The starting design was a 78-residue minibinder that laid its first and third helices against a largely helical surface of its target, a metal/formaldehyde-sensitive transcriptional repressor. All structures and binding outcomes described here were computed, not measured.

Target sequence: MAHLTQDKSKLLARVRKIRGQVEALEKALAQDVECTALLTQVAAFRGAAQGLMVELLTEHLQHHVAAPDARGTREQAVEEVAAILKTYLK

Starting design: SAEEDFQKAYDKAVSIVKENIGLKGLDDNEGTVTFLTDAIDELNRMLDKATDPDVIQFLKLTISFSEELLQVLIDKMQ

Co-folded model of the target and the binder:
């Protein structure tokens, strides 16, 4: 229970950060902020989304590969991560 | 020990995931190819020394996974 609760809490914190960044970007656009400031905010948003993707994929590996009772799920878990990354890299 | 060897292999697999996401975000295909080539070489060296069946299985899965990613990038760069 605590393990799942902590994992969800960390993921939700990342999602909430991304939501705040989107809200700030919307406000900046409405206020005619300089283009370079907007680009900086977009770069930060992209980095936060990449961090969320890393966290989700490593959580998947943690639960299905590294966990003590995960031996039977390792091949499937690796195949699932591979499929996602192959699409992302294209 | 087998636990330490599995942990090293697992840490390498996680690093491959992280670096591919980060380097793709930078649109650095050549950097990603270099990283994957080096990672596959390291994984094969680990496989050559491995004796535990679980470590061997996971190293083979990780090498196959990395080779699939490398092939996607090579095809894309042509």
């Amino acid at each position: 229970m605590a393990h799942l609760t902590q994992d969800k809490s960390k993921l939700l914190a990342r999602v909430r950060k991304i939501r705040g960044q989107v809200e700030a970007l919307e406000k900046a656009l409405a206020q005619d902020v300089e283009c370079t400031a907007l680009l900086t905010q977009v770069a930060a948003f992209r980095g936060a989304a990449q961090g969320l993707m890393v966290e989700l994929l490593t959580e998947h590996l943690q639960h299905h590969v590294a966990a003590p009772d995960a031996r039977g799920t390792r091949e499937q878990a690796v195949e699932e991560v591979a499929a996602i990354l192959k699409t992302y890299l294209k | 020990s087998a636990e330490e060897d599995f942990q090293k292999a697992y840490d390498k697999a996680v690093s491959i995931v992280k670096e591919n996401i980060g380097l793709k975000g930078l649109d650095d295909n050549e950097g990603t190819v270099t990283f994957l080539t080096d990672a596959i070489d390291e994984l094969n060296r680990m496989l050559d020394k491995a004796t535990d069946p679980d470590v061997i299985q996971f190293l083979k899965l990780t090498i196959s996974f990395s080779e699939e990613l490398l092939q996607v990038l090579i095809d894309k760069m042509q």

From binder helix 1, Tyr10 rested on target Leu61, Val65 and Ala66, while Val17 and Ile21 met a nonpolar stretch around target Leu85. From helix 3, Phe65 and Leu69 also reached that leucine, and Asp54 and Glu68 formed salt bridges with target Arg71 and Lys86, respectively. Each step below mutated the best design so far, called the parent.

With N20V, predicted binding improved greatly. Both side chains lay against target Leu89 from helix 1, but valine offered hydrocarbon in place of a polar amide, probably a better match for a leucine that cannot hydrogen-bond through its side chain. Val20 was carried forward.

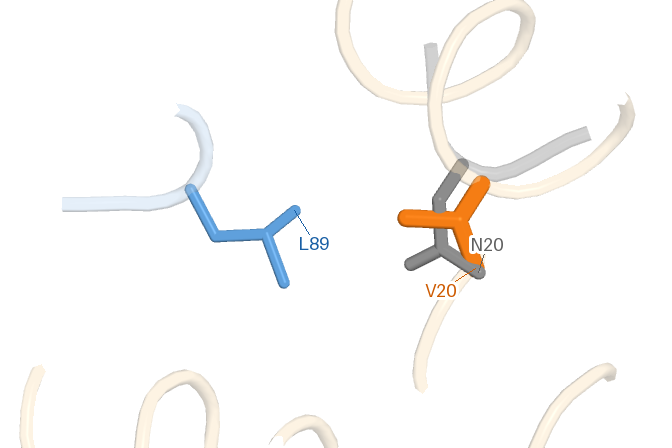
N20V beside target Leu89, with the old side chain in gray, the new one in orange and the target in blue. These views use one predicted model apiece and draw its polar contacts as dashes; the text counts only contacts that most of the models share.

The K18Y/D54L variant was expected to bind far less tightly than the parent. Tyr18 kept the lysine's contact with target Val54, but Leu54 gave up the salt bridge to target Arg71 and only grazed Arg74. Removing an acid beside two arginines was a plausible cost, although the tyrosine may have contributed. Neither mutation was kept.

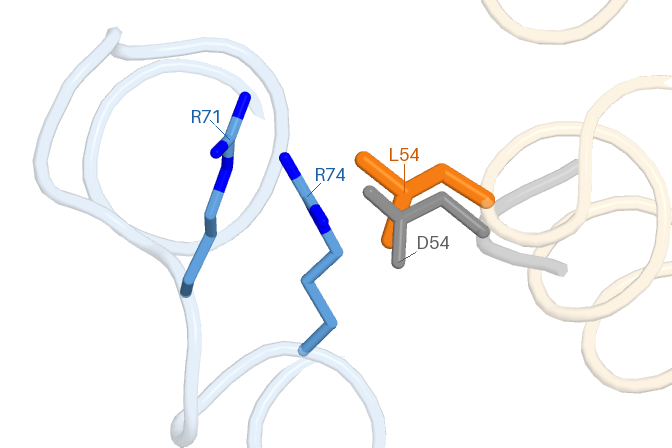
D54L with target Arg71 and Arg74.

K24L with L61F was a large loss for modelled binding. In the parent, Lys24 lay across target Tyr88 and Leu89, and the binder's Leu61 against target Arg74 and Glu75. The variant could not be placed reliably on the target, so no new contacts were available to explain the loss.

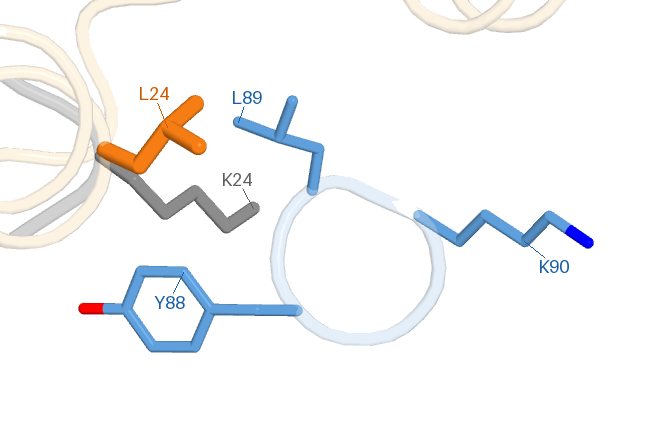
K24L, superimposed on the parent's pose, near target Tyr88, Leu89 and Lys90.

Pairing F6L with F58L brought a probable impairment in the prediction. On helix 1, Leu6 scarcely reached target Arg74, where the phenylalanine had rested. On helix 3, Leu58 still touched target Val65, though binder Tyr10 no longer did. Smaller side chains may have loosened this end of the interface, and the parent stayed.

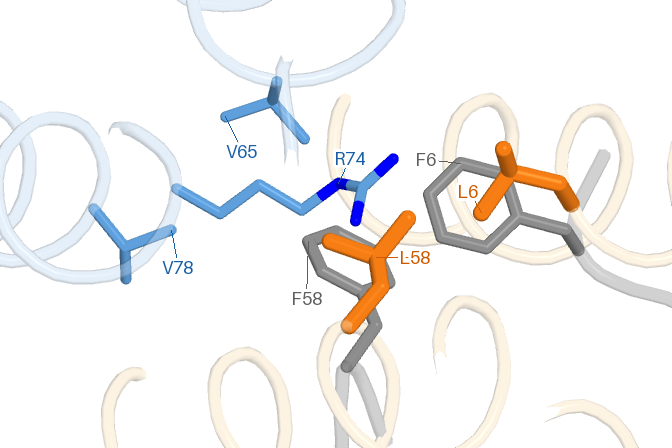
F6L and F58L with target Val65, Arg74 and Val78.

With I21V and L69F, computed binding weakened sharply. Val21 lost target Gln50 and Leu85 while gaining Met53, and Phe69 added target Ala82 to the leucine's contacts. Binder Phe65 meanwhile came away from target Val81 and Leu85. Together, the mutations seemed to disturb the packing where the two binder helices converged.

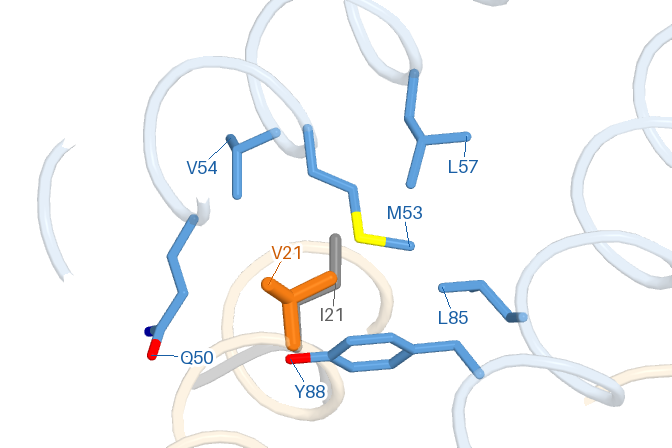
I21V among target Gln50, Met53, Val54, Leu85 and Tyr88.

The Y10F variant was predicted to bind about as well as the parent. Removing the hydroxyl ended the hydrogen bonding to target Gln62, but the ring still lay on target Leu61, Val65 and Ala66. This suggested that ring packing mattered more than the polar bonds. The parent kept its tyrosine.

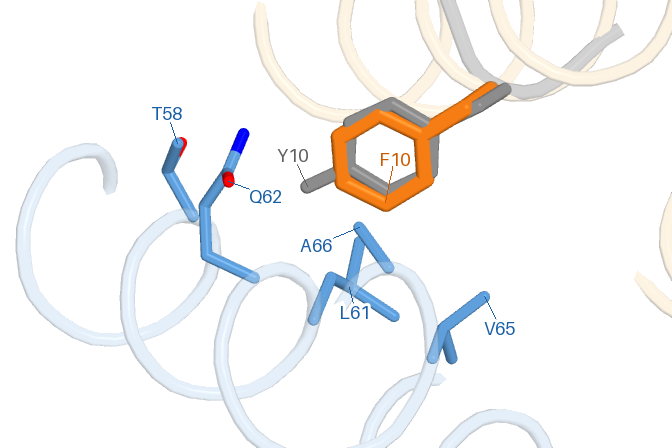
Y10F against target Leu61, Gln62, Val65 and Ala66.

Y10L with K24Y was a loss for predicted binding. Leu10 touched only target Gln62, giving up the nonpolar patch that the ring had covered. Tyr24 preserved the lysine's contacts and added a hydrogen bond to the backbone of target Leu89. The missing ring was a likely cause, though the two effects could not be separated.

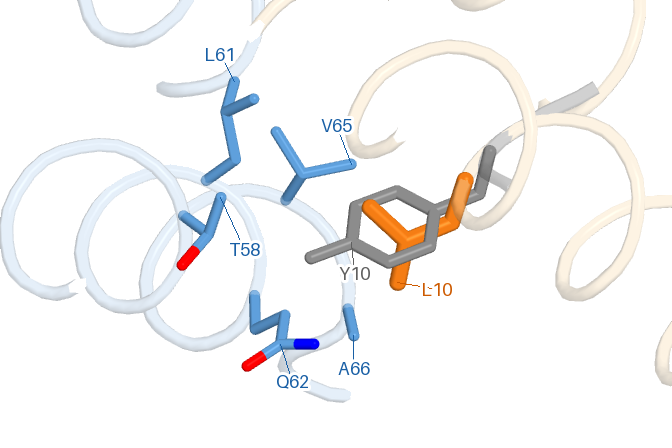
Y10L beside target Leu61, Gln62, Val65 and Ala66.

For L69A, the prediction was a severe impairment. Leu69 had fitted against target Leu85, Lys86 and Leu89, whereas alanine only brushed the last of these. One turn away, binder Phe65 also lost target Val78 and Val81. A methyl group was apparently too small to fill this space and support the neighboring packing.

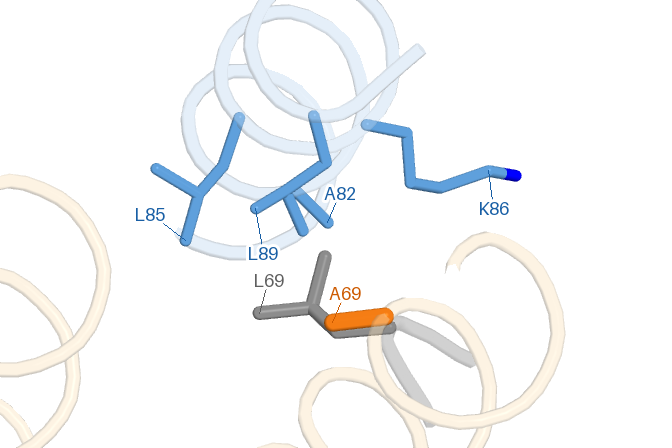
L69A with target Ala82, Leu85, Lys86 and Leu89.

With F58L and F65M, both on helix 3, modelled binding improved. Leu58 stayed on target Val65, and Met65 kept target Val78 and Ala82 while releasing Val81 and Leu85. Target Arg74 gained a salt bridge from binder Asp54 and a hydrogen bond from binder Gln57. Replacing two rigid rings may have let the helix settle toward that arginine. F58L had earlier belonged to a losing pair, and neither mutation was tested alone. Both entered the parent.

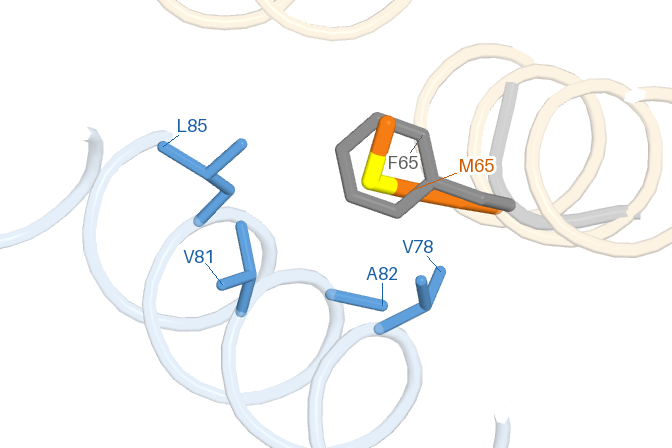
F65M against target Val78, Val81, Ala82 and Leu85.

The K24W/Q57D variant was expected to bind less tightly than this new parent. Asp57 turned the hydrogen bond to target Arg74 into a salt bridge. Trp24 made hydrogen bonds to target Arg46 and Tyr88 but left Leu89, and binder Ile21 moved its backbone hydrogen bond from target Tyr88 to Gln50. The added polar contacts perhaps failed to repay that rearrangement.

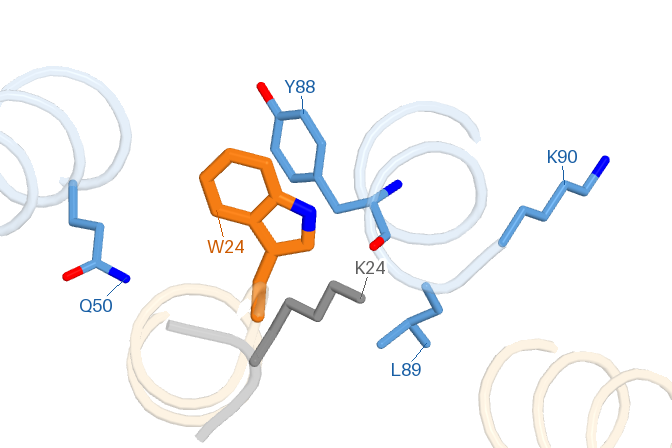
K24W near target Gln50, Tyr88, Leu89 and Lys90.

A13L with L73V was a gain for computed binding. Ala13 on helix 1 had made no consistent contact, whereas leucine reached target Leu61. On helix 3, the smaller Val73 still touched target Leu89, now joined by binder Val72. The extra nonpolar packing at position 13 was a reasonable explanation, though unproven without a single mutant. Both mutations were carried forward.

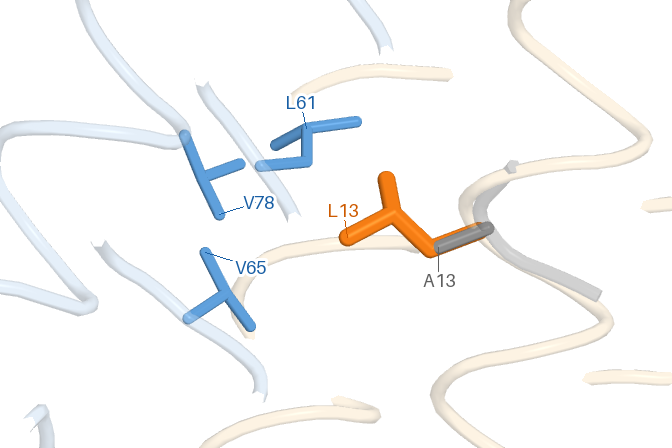
A13L with target Leu61, Val65 and Val78.

Combining F6V with L69W gave a large predicted impairment. Val6 retained only a glancing contact with target Arg74. Trp69 kept the leucine's partners and hydrogen-bonded to the backbone of target Ala82, yet binder Gln57 and Leu61 both lost target Arg74. The bulky indole may have displaced helix 3, compounding the removal of the ring at position 6.

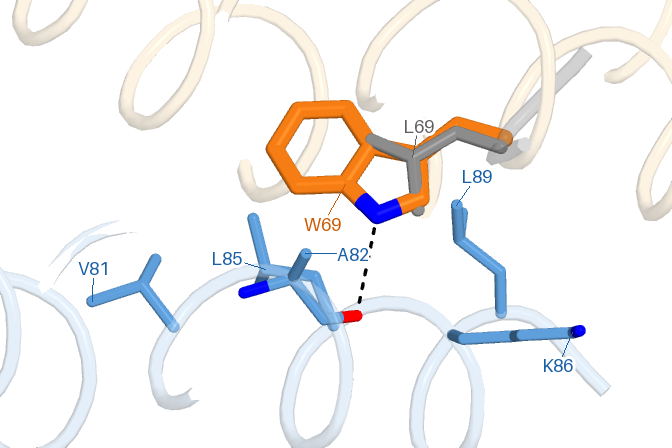
L69W among target Ala82, Leu85, Lys86 and Leu89.

With G22T, predicted binding held roughly steady. Glycine and threonine alike only skimmed target Gln50 from helix 1, as might be expected of a position at the rim of the interface. The mutation was not retained.

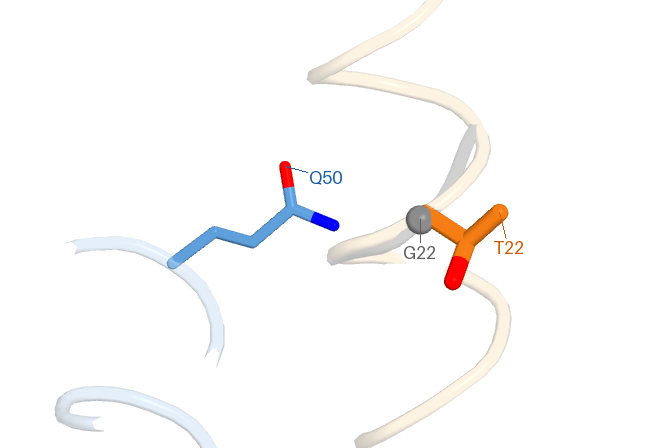
G22T beside target Gln50.

The Y10G/I21K variant was modelled to bind far less tightly than the parent. Gly10 kept none of the tyrosine's steady contacts. Lys21 still lay along target Gln50, Val54 and Tyr88 and gained Met53, but it lost Leu85 and brought a charge into mostly nonpolar surroundings. Either change could have been costly.

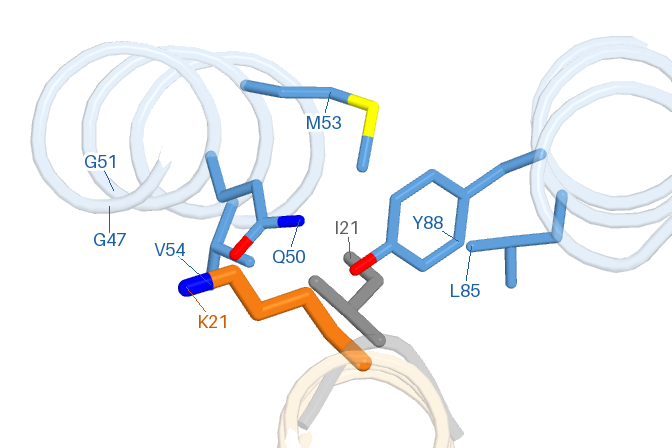
I21K among target Gln50, Met53, Val54, Leu85 and Tyr88.

Y10R with K18H was a loss for expected binding. Of the tyrosine's partners, Arg10 retained only target Ala66. His18 stayed on target Val54 and added a hydrogen bond to Thr58, which apparently could not offset trading a well-seated ring for a flexible, charged chain.

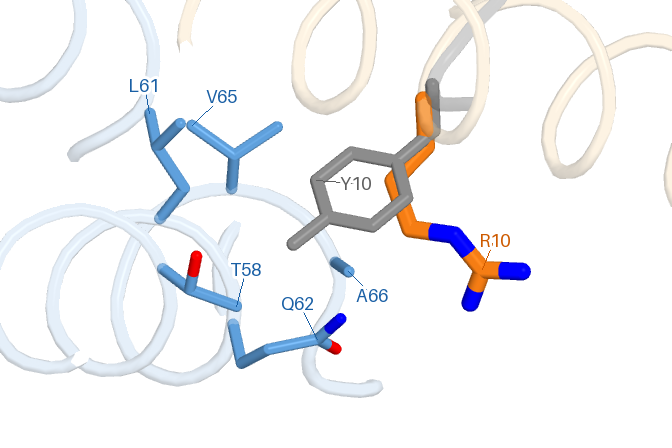
Y10R with target Thr58, Leu61, Gln62, Val65 and Ala66.

For Q57M, the prediction was a probable wash. Methionine gave up the glutamine's hydrogen bond to target Arg74 and hardly reached Glu75, implying that this bond contributed little by itself. The parent was unchanged.

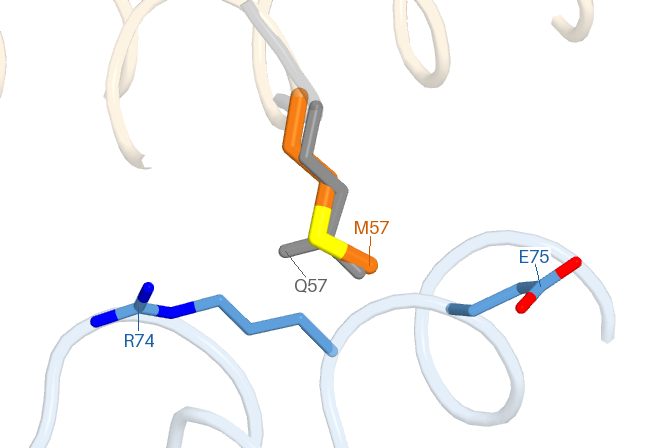
Q57M near target Arg74 and Glu75.

With D38N and L69I, computed binding stayed about the same. Position 38, on binder helix 2, had no lasting target contact in either form. Ile69 lost target Lys86 but kept Leu85 and Leu89, suggesting that an aliphatic side chain of leucine's size was sufficient. The pair was not adopted.

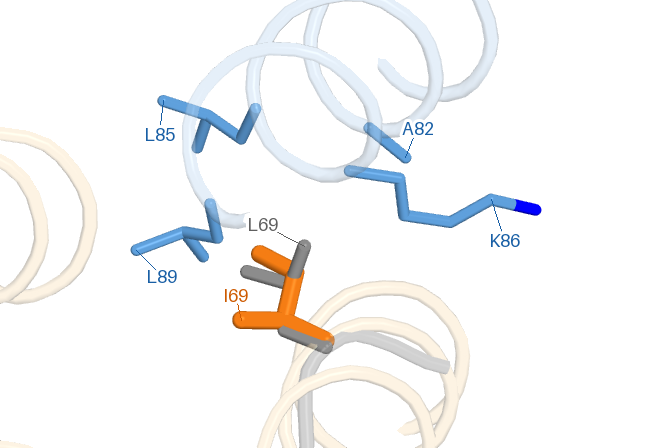
L69I against target Ala82, Leu85, Lys86 and Leu89.

The best design of the series carried A13L, N20V, F58L, F65M and L73V. Its interface was modelled with confidence, and it was predicted to bind far better than the start.

Final design: SAEEDFQKAYDKLVSIVKEVIGLKGLDDNEGTVTFLTDAIDELNRMLDKATDPDVIQLLKLTISMSEELLQVVIDKMQ

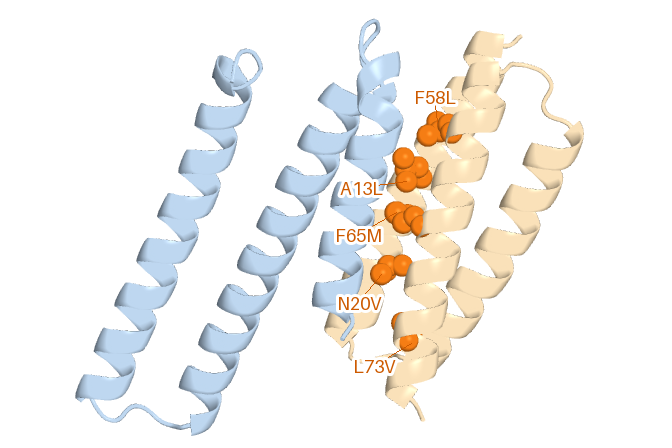
The final complex, with the target in pale blue, the binder in pale orange and the side chains that differ from the start as orange spheres.

Overall, the predictions favored closely fitted aliphatic side chains around target Leu85 and Leu89. Valine in place of asparagine at binder position 20 was the only gain traced to a single mutation. Position 69 suited leucine or isoleucine, while alanine fared much worse, as did pairs that placed an aromatic ring there or replaced Ile21. At the patch formed by target Leu61, Val65 and Ala66, the preferred partner was tyrosine or phenylalanine at binder position 10. The binder's Leu13 with Val73, and Leu58 with Met65, were favored as pairs.

Around this nonpolar center, the best design kept Asp54 opposite target Arg71 and Arg74, and Glu68 opposite target Lys86. Every variant that replaced binder Phe6, Lys18, Lys24 or Asp54 lost ground, though always alongside a second mutation. Above all, the predictions favored keeping the ring at position 10 and medium-sized nonpolar side chains at 21 and 69, and avoiding new hydrogen bonds bought at the expense of that packing.